User: Which surface does this nanobody cover on its target, the head decoration protein from Inquilinus?

Target sequence: MAHAQYSITPITGVDVLQAPSTVLGDFRGVKPATKVTGSNGVSYILALASANIAADTAIIVTAGTGSAAAGAGNYKTKVGEAVTTGQYFWAIGAAT

Starting nanobody: EVQLVESGGGVVQPGGSLRLSCVASRITSDDDYLAWYRQTPGNQRDWLATIFEDGFIIYADSVKGRFTVSRDNAKNTVYLQMNSLRPEDTALYYCRDQWNGYWGQGTLVTVSS

Computed backbone of the complex, before any changes:
């Protein structure tokens, strides 16, 4: 199967509630740094944690790469959802 | 199905260097999502770095600057270059198919005076 054809496909069906996982296939091949708007109108970005990050914590997501660590950035980990190094996760946009 | 074979492990002195290899075979694979992990006895496997299909690489903060990943597409091989090795780098090193979660058998690195 040619995954490249699906890696550029529409964001339709993306589940921004997907729990953090070390398996990129759980995210349907969406790459880190991909931004989506959830059904609640809130922005999300797929990130890969480069260090452990506590739940509900502001993060800096590196533009173009999606690498993320705790810091004063535009996204945060979800309430109740800590992530560990090497997990992919949907970060929620901080309040605008 | 993917088969992953790591090699290049051995014994080195602190401050030394090693290059590990991971050969991916038996694959209809445009699956370029390979990662390096390591494991010490009694602990979970720790993620070190992932290389993506476009050659982009993300490192764990703990190894950034000391470890470098590269790829040779002609050989279907991903390398882990480890520099400035420390005794705490002693571990069994694995490569992993990040798309499906399959593991290689691992190669042992021992850093000892």
């Amino acid at each position: 199967m040619a995954h490249a054809q699906y890696s550029i496909t529409p964001i339709t069906g993306v589940d921004v509630l997907q729990a953090p996982s070390t398996v990129l296939g759980d995210f349907r091949g969406v790459k880190p740094a991909t931004k989506v708007t959830g059904s609640n109108g809130v922005s999300y970005i797929l990130a890969l944690a480069s260090a452990n990050i506590a739940a509900d914590t502001a993060i800096i997501v590196t533009a173009g790469t999606g690498s993320a660590a705790a810091g004063a950035g535009n996204y945060k980990t979800k309430v109740g959802e800590a992530v560990t190094t090497g997990q992919y996760f949907w970060a929620i946009g901080a309040a605008t | 199905e993917v088969q992953l074979v790591e090699s290049g492990g051995g014994v080195v002195q602190p401050g030394g260097s090693l290059r590990l290899s991971c050969v991916a075979s038996r694959i209809t694979s445009d699956d370029d999502y390979l990662a390096w992990y390591r494991q010490t006895p009694g602990n979970q496997r720790d993620w070190l770095a992932t290389i993506f299909e476009d050659g982009f690489i993300i490192y764990a903060d703990s190894v950034k600057g000391r470890f470098t990943v590269s790829r040779d597409n002609a050989k279907n091989t991903v390398y882990l270059q480890m520099n400035s090795l420390r005794p705490e780098d002693t571990a069994l090193y694995y490569c992993r198919d990040q798309w499906n979660g399959y593991w290689g058998q691992g190669t042992l690195v021992t850093v000892s005076s």

Reply: It covers the target's helical Leu24 and Gly25, strand residues including Leu48, Ser67 and Tyr88, and loops bearing Thr22, Gly29, Lys31, Pro32, Ser50 and Thr65. All three binding loops (CDRs) take part, along with the binder's framework residues Trp47 and Asp61. Numbering is sequential along each chain rather than by an antibody scheme. All structures and binding effects here are computed predictions, not laboratory measurements.

User: What happens with the binder edit arginine 96 to histidine?

Reply: In CDR3, Arg96 hydrogen-bonds to the target's Thr22, including its backbone. The design ranks lower than the start, which remains the current lead. The model cannot place it reliably, but histidine plausibly lacks the reach for those bonds.

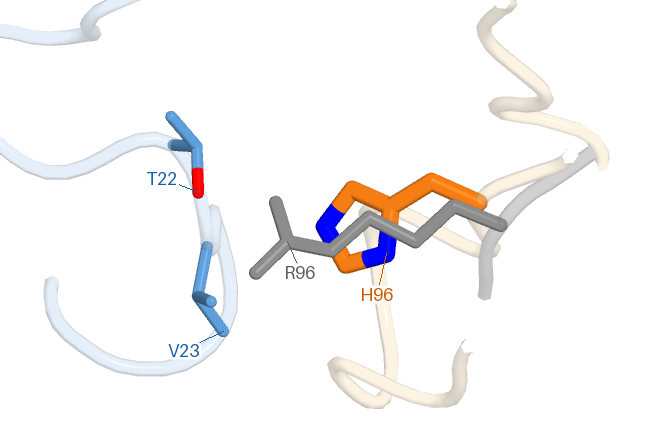
Arginine 96 to histidine near the target's Thr22 and Val23, with the old side chain gray, the new one orange and target residues blue. Throughout, dashed lines are the polar contacts of just the one model drawn; only those that persist from model to model count as bonds in the text.

User: How about tyrosine 33 to tryptophan, glutamate 53 to serine and isoleucine 58 to proline together?

Reply: Tyr33 in CDR1 rests against the target's Leu24. In CDR2, Glu53 forms a salt bridge with the target's Lys31, and Ile58 touches its Leu48, Thr65 and Ser67. Computed binding drops sharply, with no dependable arrangement. Losing the charge pair or constraining the backbone with proline could be responsible, but the edits aren't separated.

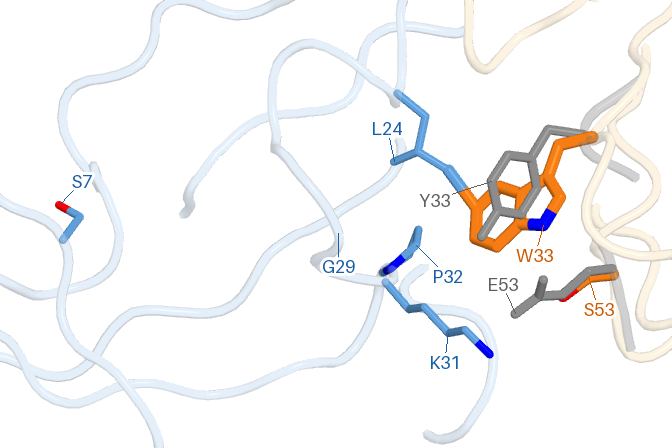
Tyrosine 33 to tryptophan and glutamate 53 to serine, near the target's Leu24, Lys31 and Pro32.

User: And glutamine 98 to tyrosine?

Reply: Gln98 in CDR3 hydrogen-bonds to the target's Tyr88 and pairs backbone to backbone with its Leu24. This design is predicted to bind much more weakly. Its placement is uncertain, though a bulky ring may not fit where the slender amide does.

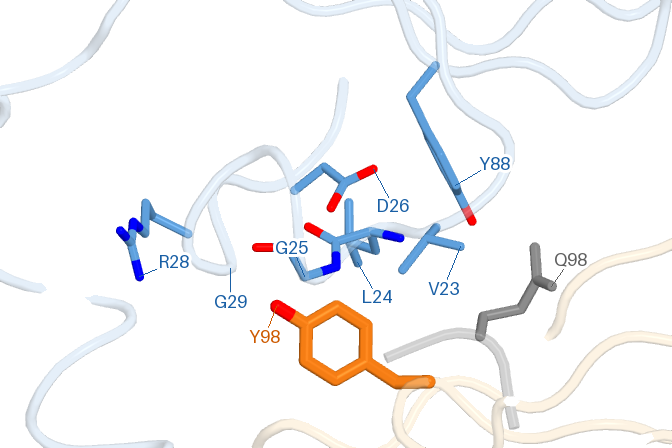
Glutamine 98 to tyrosine, overlaid on the earlier complex near the target's Leu24 and Tyr88.

User: What does phenylalanine 52 to leucine do?

Reply: Phe52 in CDR2 lies against the target's Pro32, Leu48 and Tyr88. The edit is expected to hurt, and the model settles on no clear complex. Leucine may cover this nonpolar patch less fully, at least with these neighbors.

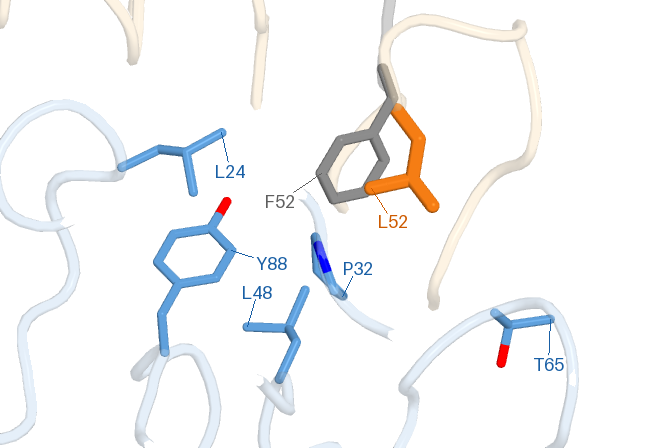
Phenylalanine 52 to leucine, overlaid on the earlier complex near the target's Pro32, Leu48 and Tyr88.

User: What about tryptophan 99 to tyrosine?

Reply: Trp99 in CDR3 touches the target's Gly29 and makes a backbone hydrogen bond with its Gly25. Computed binding goes up, making this design the current lead. Tyr99 keeps both interactions and also nestles against the target's Leu24 and Gly25, while the binder's Gln98 now leans on the target's Tyr88. The smaller ring probably sits more snugly against the helix.

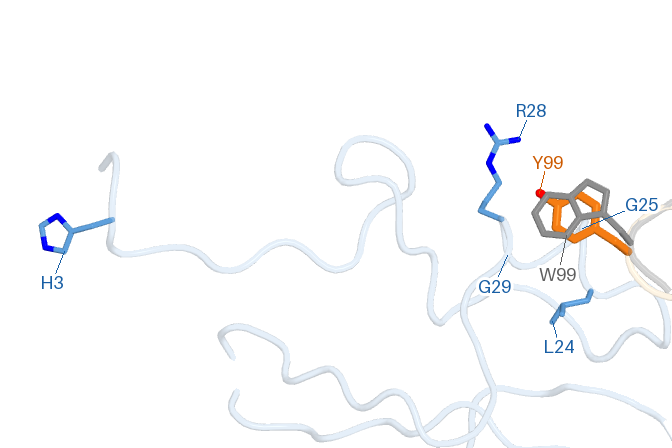
Tryptophan 99 to tyrosine beside the target's Leu24, Gly25 and Gly29.

User: Suppose we combine tyrosine 33 to leucine, glutamate 53 to tyrosine and glutamine 98 to phenylalanine?

Reply: In the current lead, Tyr33 meets the target's Leu24, Glu53 pairs with its Lys31, and Gln98 hydrogen-bonds to its Thr22, Leu24 and Tyr88. The design ranks far lower and has no trustworthy placement. A ring at 98 fares badly again, but the lost charge or the smaller residue at 33 could also contribute.

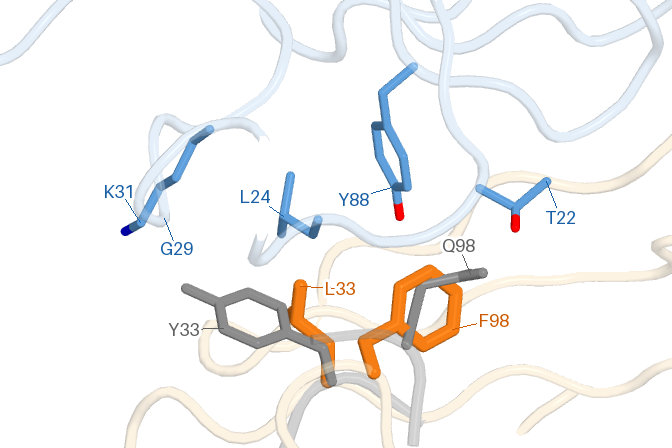
Glutamine 98 to phenylalanine and tyrosine 33 to leucine, overlaid on the earlier complex near the target's Thr22, Leu24 and Tyr88.

User: How do phenylalanine 52 to leucine, aspartate 54 to glycine and tyrosine 99 to leucine fare together?

Reply: Here Phe52 contacts the target's Pro32 and Tyr88, Asp54 in CDR2 grazes its Lys31, and Tyr99 covers its Leu24, Gly25 and Gly29. Computed binding is about unchanged, so the current lead stays.

Leu52 shifts to the target's Thr65, and Gly54 makes no lasting contact. Leu99 retains contact with the target's Leu24 and the backbone bond to its Gly25. The binder's Tyr33 picks up the target's Pro32, while Gln98 loses its bond to the target's Thr22. Gains may offset losses, so the cost of leucine at 52 seems to depend on context.

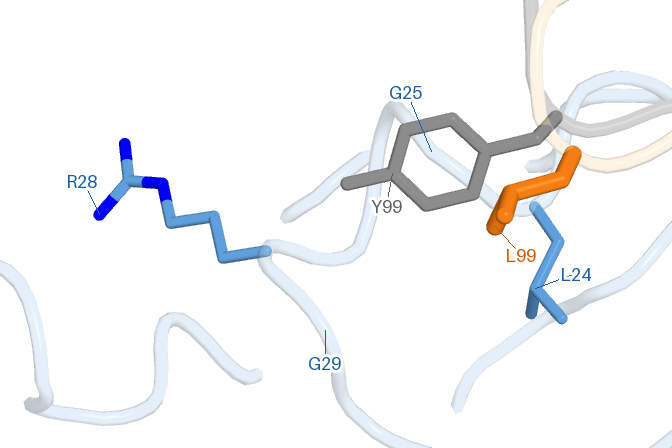
Tyrosine 99 to leucine near the target's Leu24, Gly25 and Gly29.

User: Does glycine 55 to aspartate change anything?

Reply: Gly55 in CDR2 has no consistent contact with the target. The design ranks about level with the current lead and isn't carried forward. Asp55 also stays clear, which probably explains the tolerance, although the binder's Asp61 gains a contact with the target's Ala51.

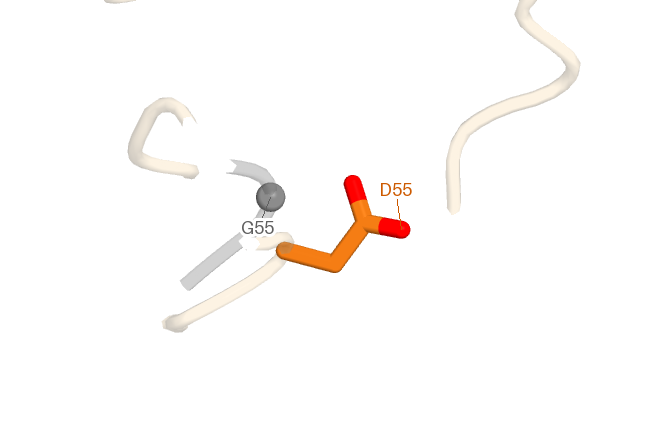
Glycine 55 to aspartate, with no target residue close enough to draw.

User: What comes of glutamine 98 to proline?

Reply: Gln98 bonds to the target's Tyr88 and to the backbone at its Thr22 and Leu24. The edit is predicted to destabilize the complex greatly, leaving the arrangement unresolved. Proline lacks both a backbone NH and a side-chain amide. Like the rings tried here, it probably cannot reproduce glutamine's bonding pattern.

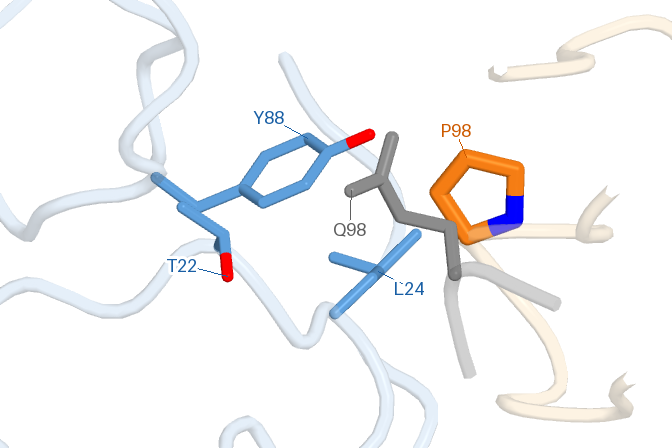
Glutamine 98 to proline near the target's Thr22, Leu24 and Tyr88.

User: And tyrosine 99 to glutamate?

Reply: Tyr99 lies over the target's Leu24, Gly25 and Gly29. Much weaker binding is predicted, and no reliable complex emerges. A charged carboxylate is likely a poor match for this leucine and glycine surface, which accommodates aromatic rings and leucine.

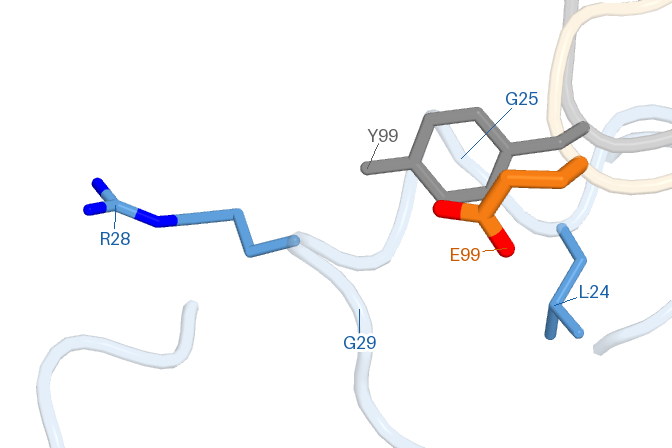
Tyrosine 99 to glutamate near the target's Leu24, Gly25 and Gly29.

User: What is the effect of threonine 50 to tyrosine?

Reply: Thr50 in CDR2 only brushes the target's Tyr88. The edit is expected to hurt badly. The new contacts are uncertain, but crowding is a plausible cause: light contact need not mean there is room for a ring.

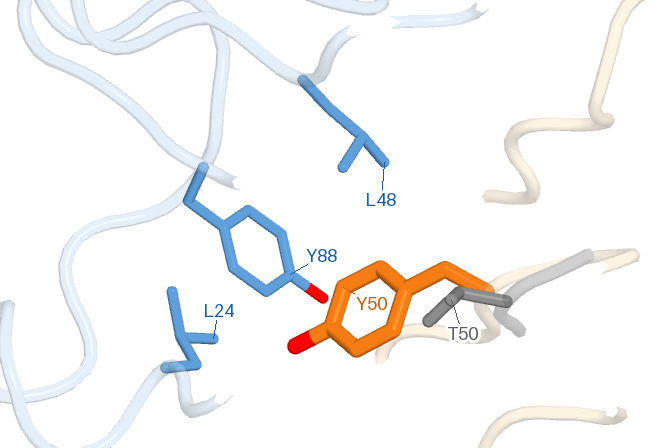
Threonine 50 to tyrosine near the target's Leu24, Leu48 and Tyr88.

User: How does isoleucine 58 to phenylalanine compare?

Reply: Ile58 sits against the target's Leu48, Thr65 and Ser67. Computed binding goes down, even though Phe58 keeps those partners and reaches the target's Pro32 too. The contacts alone don't explain this; the larger ring may fit awkwardly.

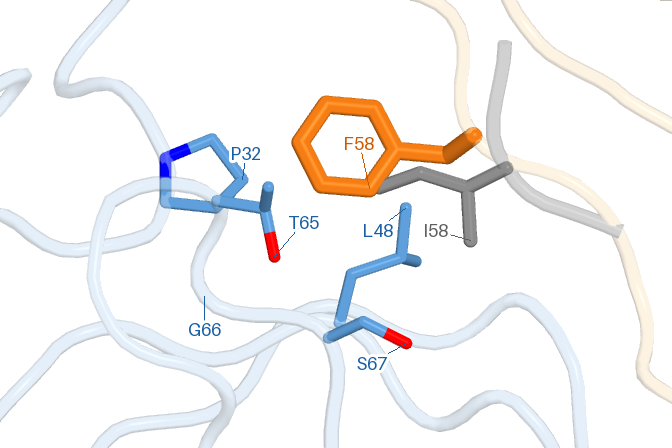
Isoleucine 58 to phenylalanine among the target's Pro32, Leu48, Thr65 and Ser67.

User: What about tyrosine 33 to tryptophan, aspartate 54 to glutamate and isoleucine 58 to valine?

Reply: Tyr33 touches the target's Leu24, Asp54 skims its Lys31, and Ile58 meets its Leu48, Thr65 and Ser67. This design is predicted to bind more tightly and becomes the current lead, carrying all three edits forward.

Trp33 spans the target's Leu24 and Lys31, and the longer Glu54 forms a salt bridge with that lysine. Val58 keeps the target's Leu48 and Ser67 but releases its Thr65. Better engagement of the lysine may be the reason, though this design cannot credit any single edit.

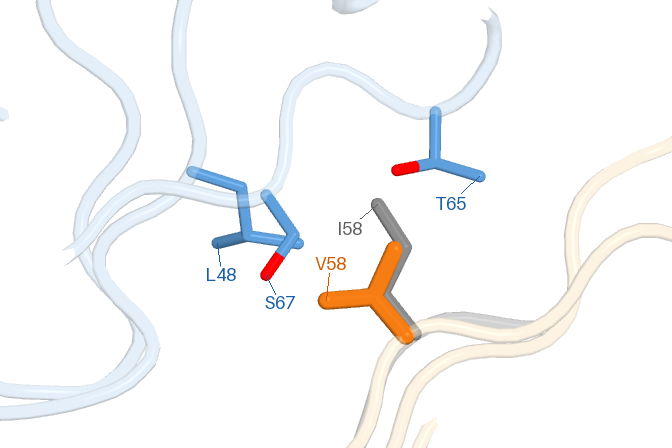
Isoleucine 58 to valine beside the target's Leu48, Thr65 and Ser67.

User: Where does tyrosine 99 to threonine land?

Reply: Tyr99 still covers the target's Leu24, Gly25 and Gly29. The design ranks lower. Thr99 preserves only the backbone bond to the target's Gly25, and the binder's Glu54 loses its snug contact with the target's Lys31. Threonine seems too small and polar to cover the helix.

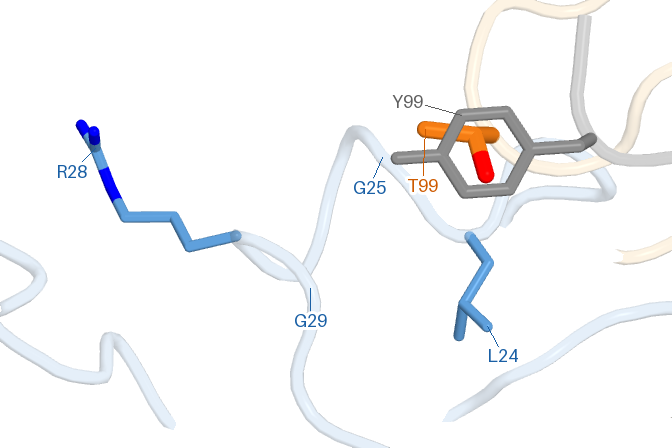
Tyrosine 99 to threonine near the target's Leu24, Gly25 and Gly29.

User: And threonine 28 to isoleucine?

Reply: The binder's Thr28, in CDR1, has no persistent contact with the target. The edit is predicted to stabilize the complex, and this design becomes the current lead.

Ile28 makes no steady contact either. The binder's Phe52 gains the target's Lys31, while Glu54 loses its salt bridge and contact there, and Gln98 loses its bond to the target's Thr22. These shifts don't explain the gain; an indirect effect on loop shape is possible.

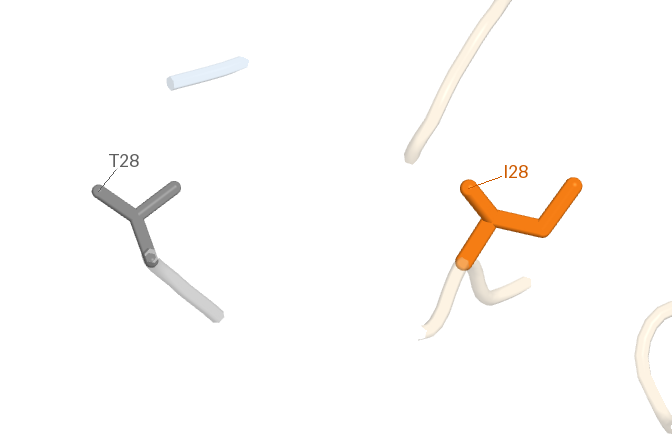
Threonine 28 to isoleucine, with the old binder overlaid on the new complex and no target residue close enough to draw.

User: What happens with tryptophan 33 to tyrosine?

Reply: Trp33 now stretches across the target's Leu24, Gly29 and Lys31. The design is predicted to bind more weakly, so tryptophan stays. Tyr33 reaches only the target's Leu24, and the binder's Phe52 loses the target's Lys31. Added contacts from the binder's Arg96 to the target's Thr22 backbone, and from Gln98 to the target's Tyr88, evidently don't compensate.

This isolates position 33, where the broader ring probably helps by bridging helix and loop. It also suggests that the earlier design pairing Trp33 with Ser53 and Pro58 suffers from its other edits.

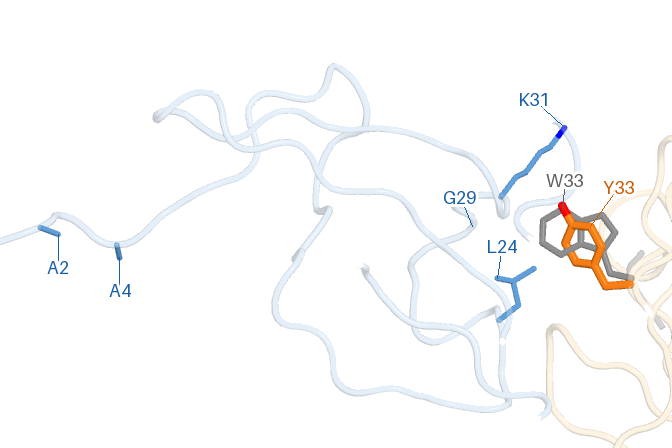
Tryptophan 33 to tyrosine near the target's Leu24, Gly29 and Lys31.

User: Which design is best overall?

Reply: The current lead, which ranks far higher than the start and has a confidently predicted interface. It carries threonine 28 to isoleucine, tyrosine 33 to tryptophan, aspartate 54 to glutamate, isoleucine 58 to valine and tryptophan 99 to tyrosine.

Final nanobody: EVQLVESGGGVVQPGGSLRLSCVASRIISDDDWLAWYRQTPGNQRDWLATIFEEGFIVYADSVKGRFTVSRDNAKNTVYLQMNSLRPEDTALYYCRDQYNGYWGQGTLVTVSS

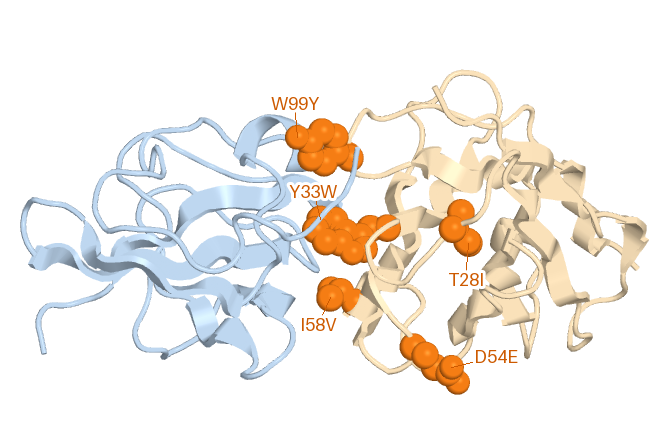
The whole final complex, with the target pale blue, the binder pale orange and side chains that differ from the start as orange spheres.

User: So what does this target want from a binder?

Reply: The predictions favor aromatic cover around the target's Leu24: tryptophan at binder position 33, tyrosine at 99 and phenylalanine at 52, which also reaches the target's Pro32, Leu48 and Tyr88. They favor a compact branched side chain at 58 against the target's Leu48, and a small residue at 50. Isoleucine at 28 is preferred for unclear reasons.

The favored polar anchors are the binder's Gln98, bonding to the target's Leu24 backbone and Tyr88, and Arg96, reaching its Thr22. The binder's Glu53 keeps its salt bridge to the target's Lys31, though it is never edited alone. The binder's Trp47, Phe56 and Asp61 also hold the interface, but no alternatives are tried.

The predictions argue against rings or proline at 98, histidine at 96, glutamate or threonine at 99, and large rings at 50 or 58.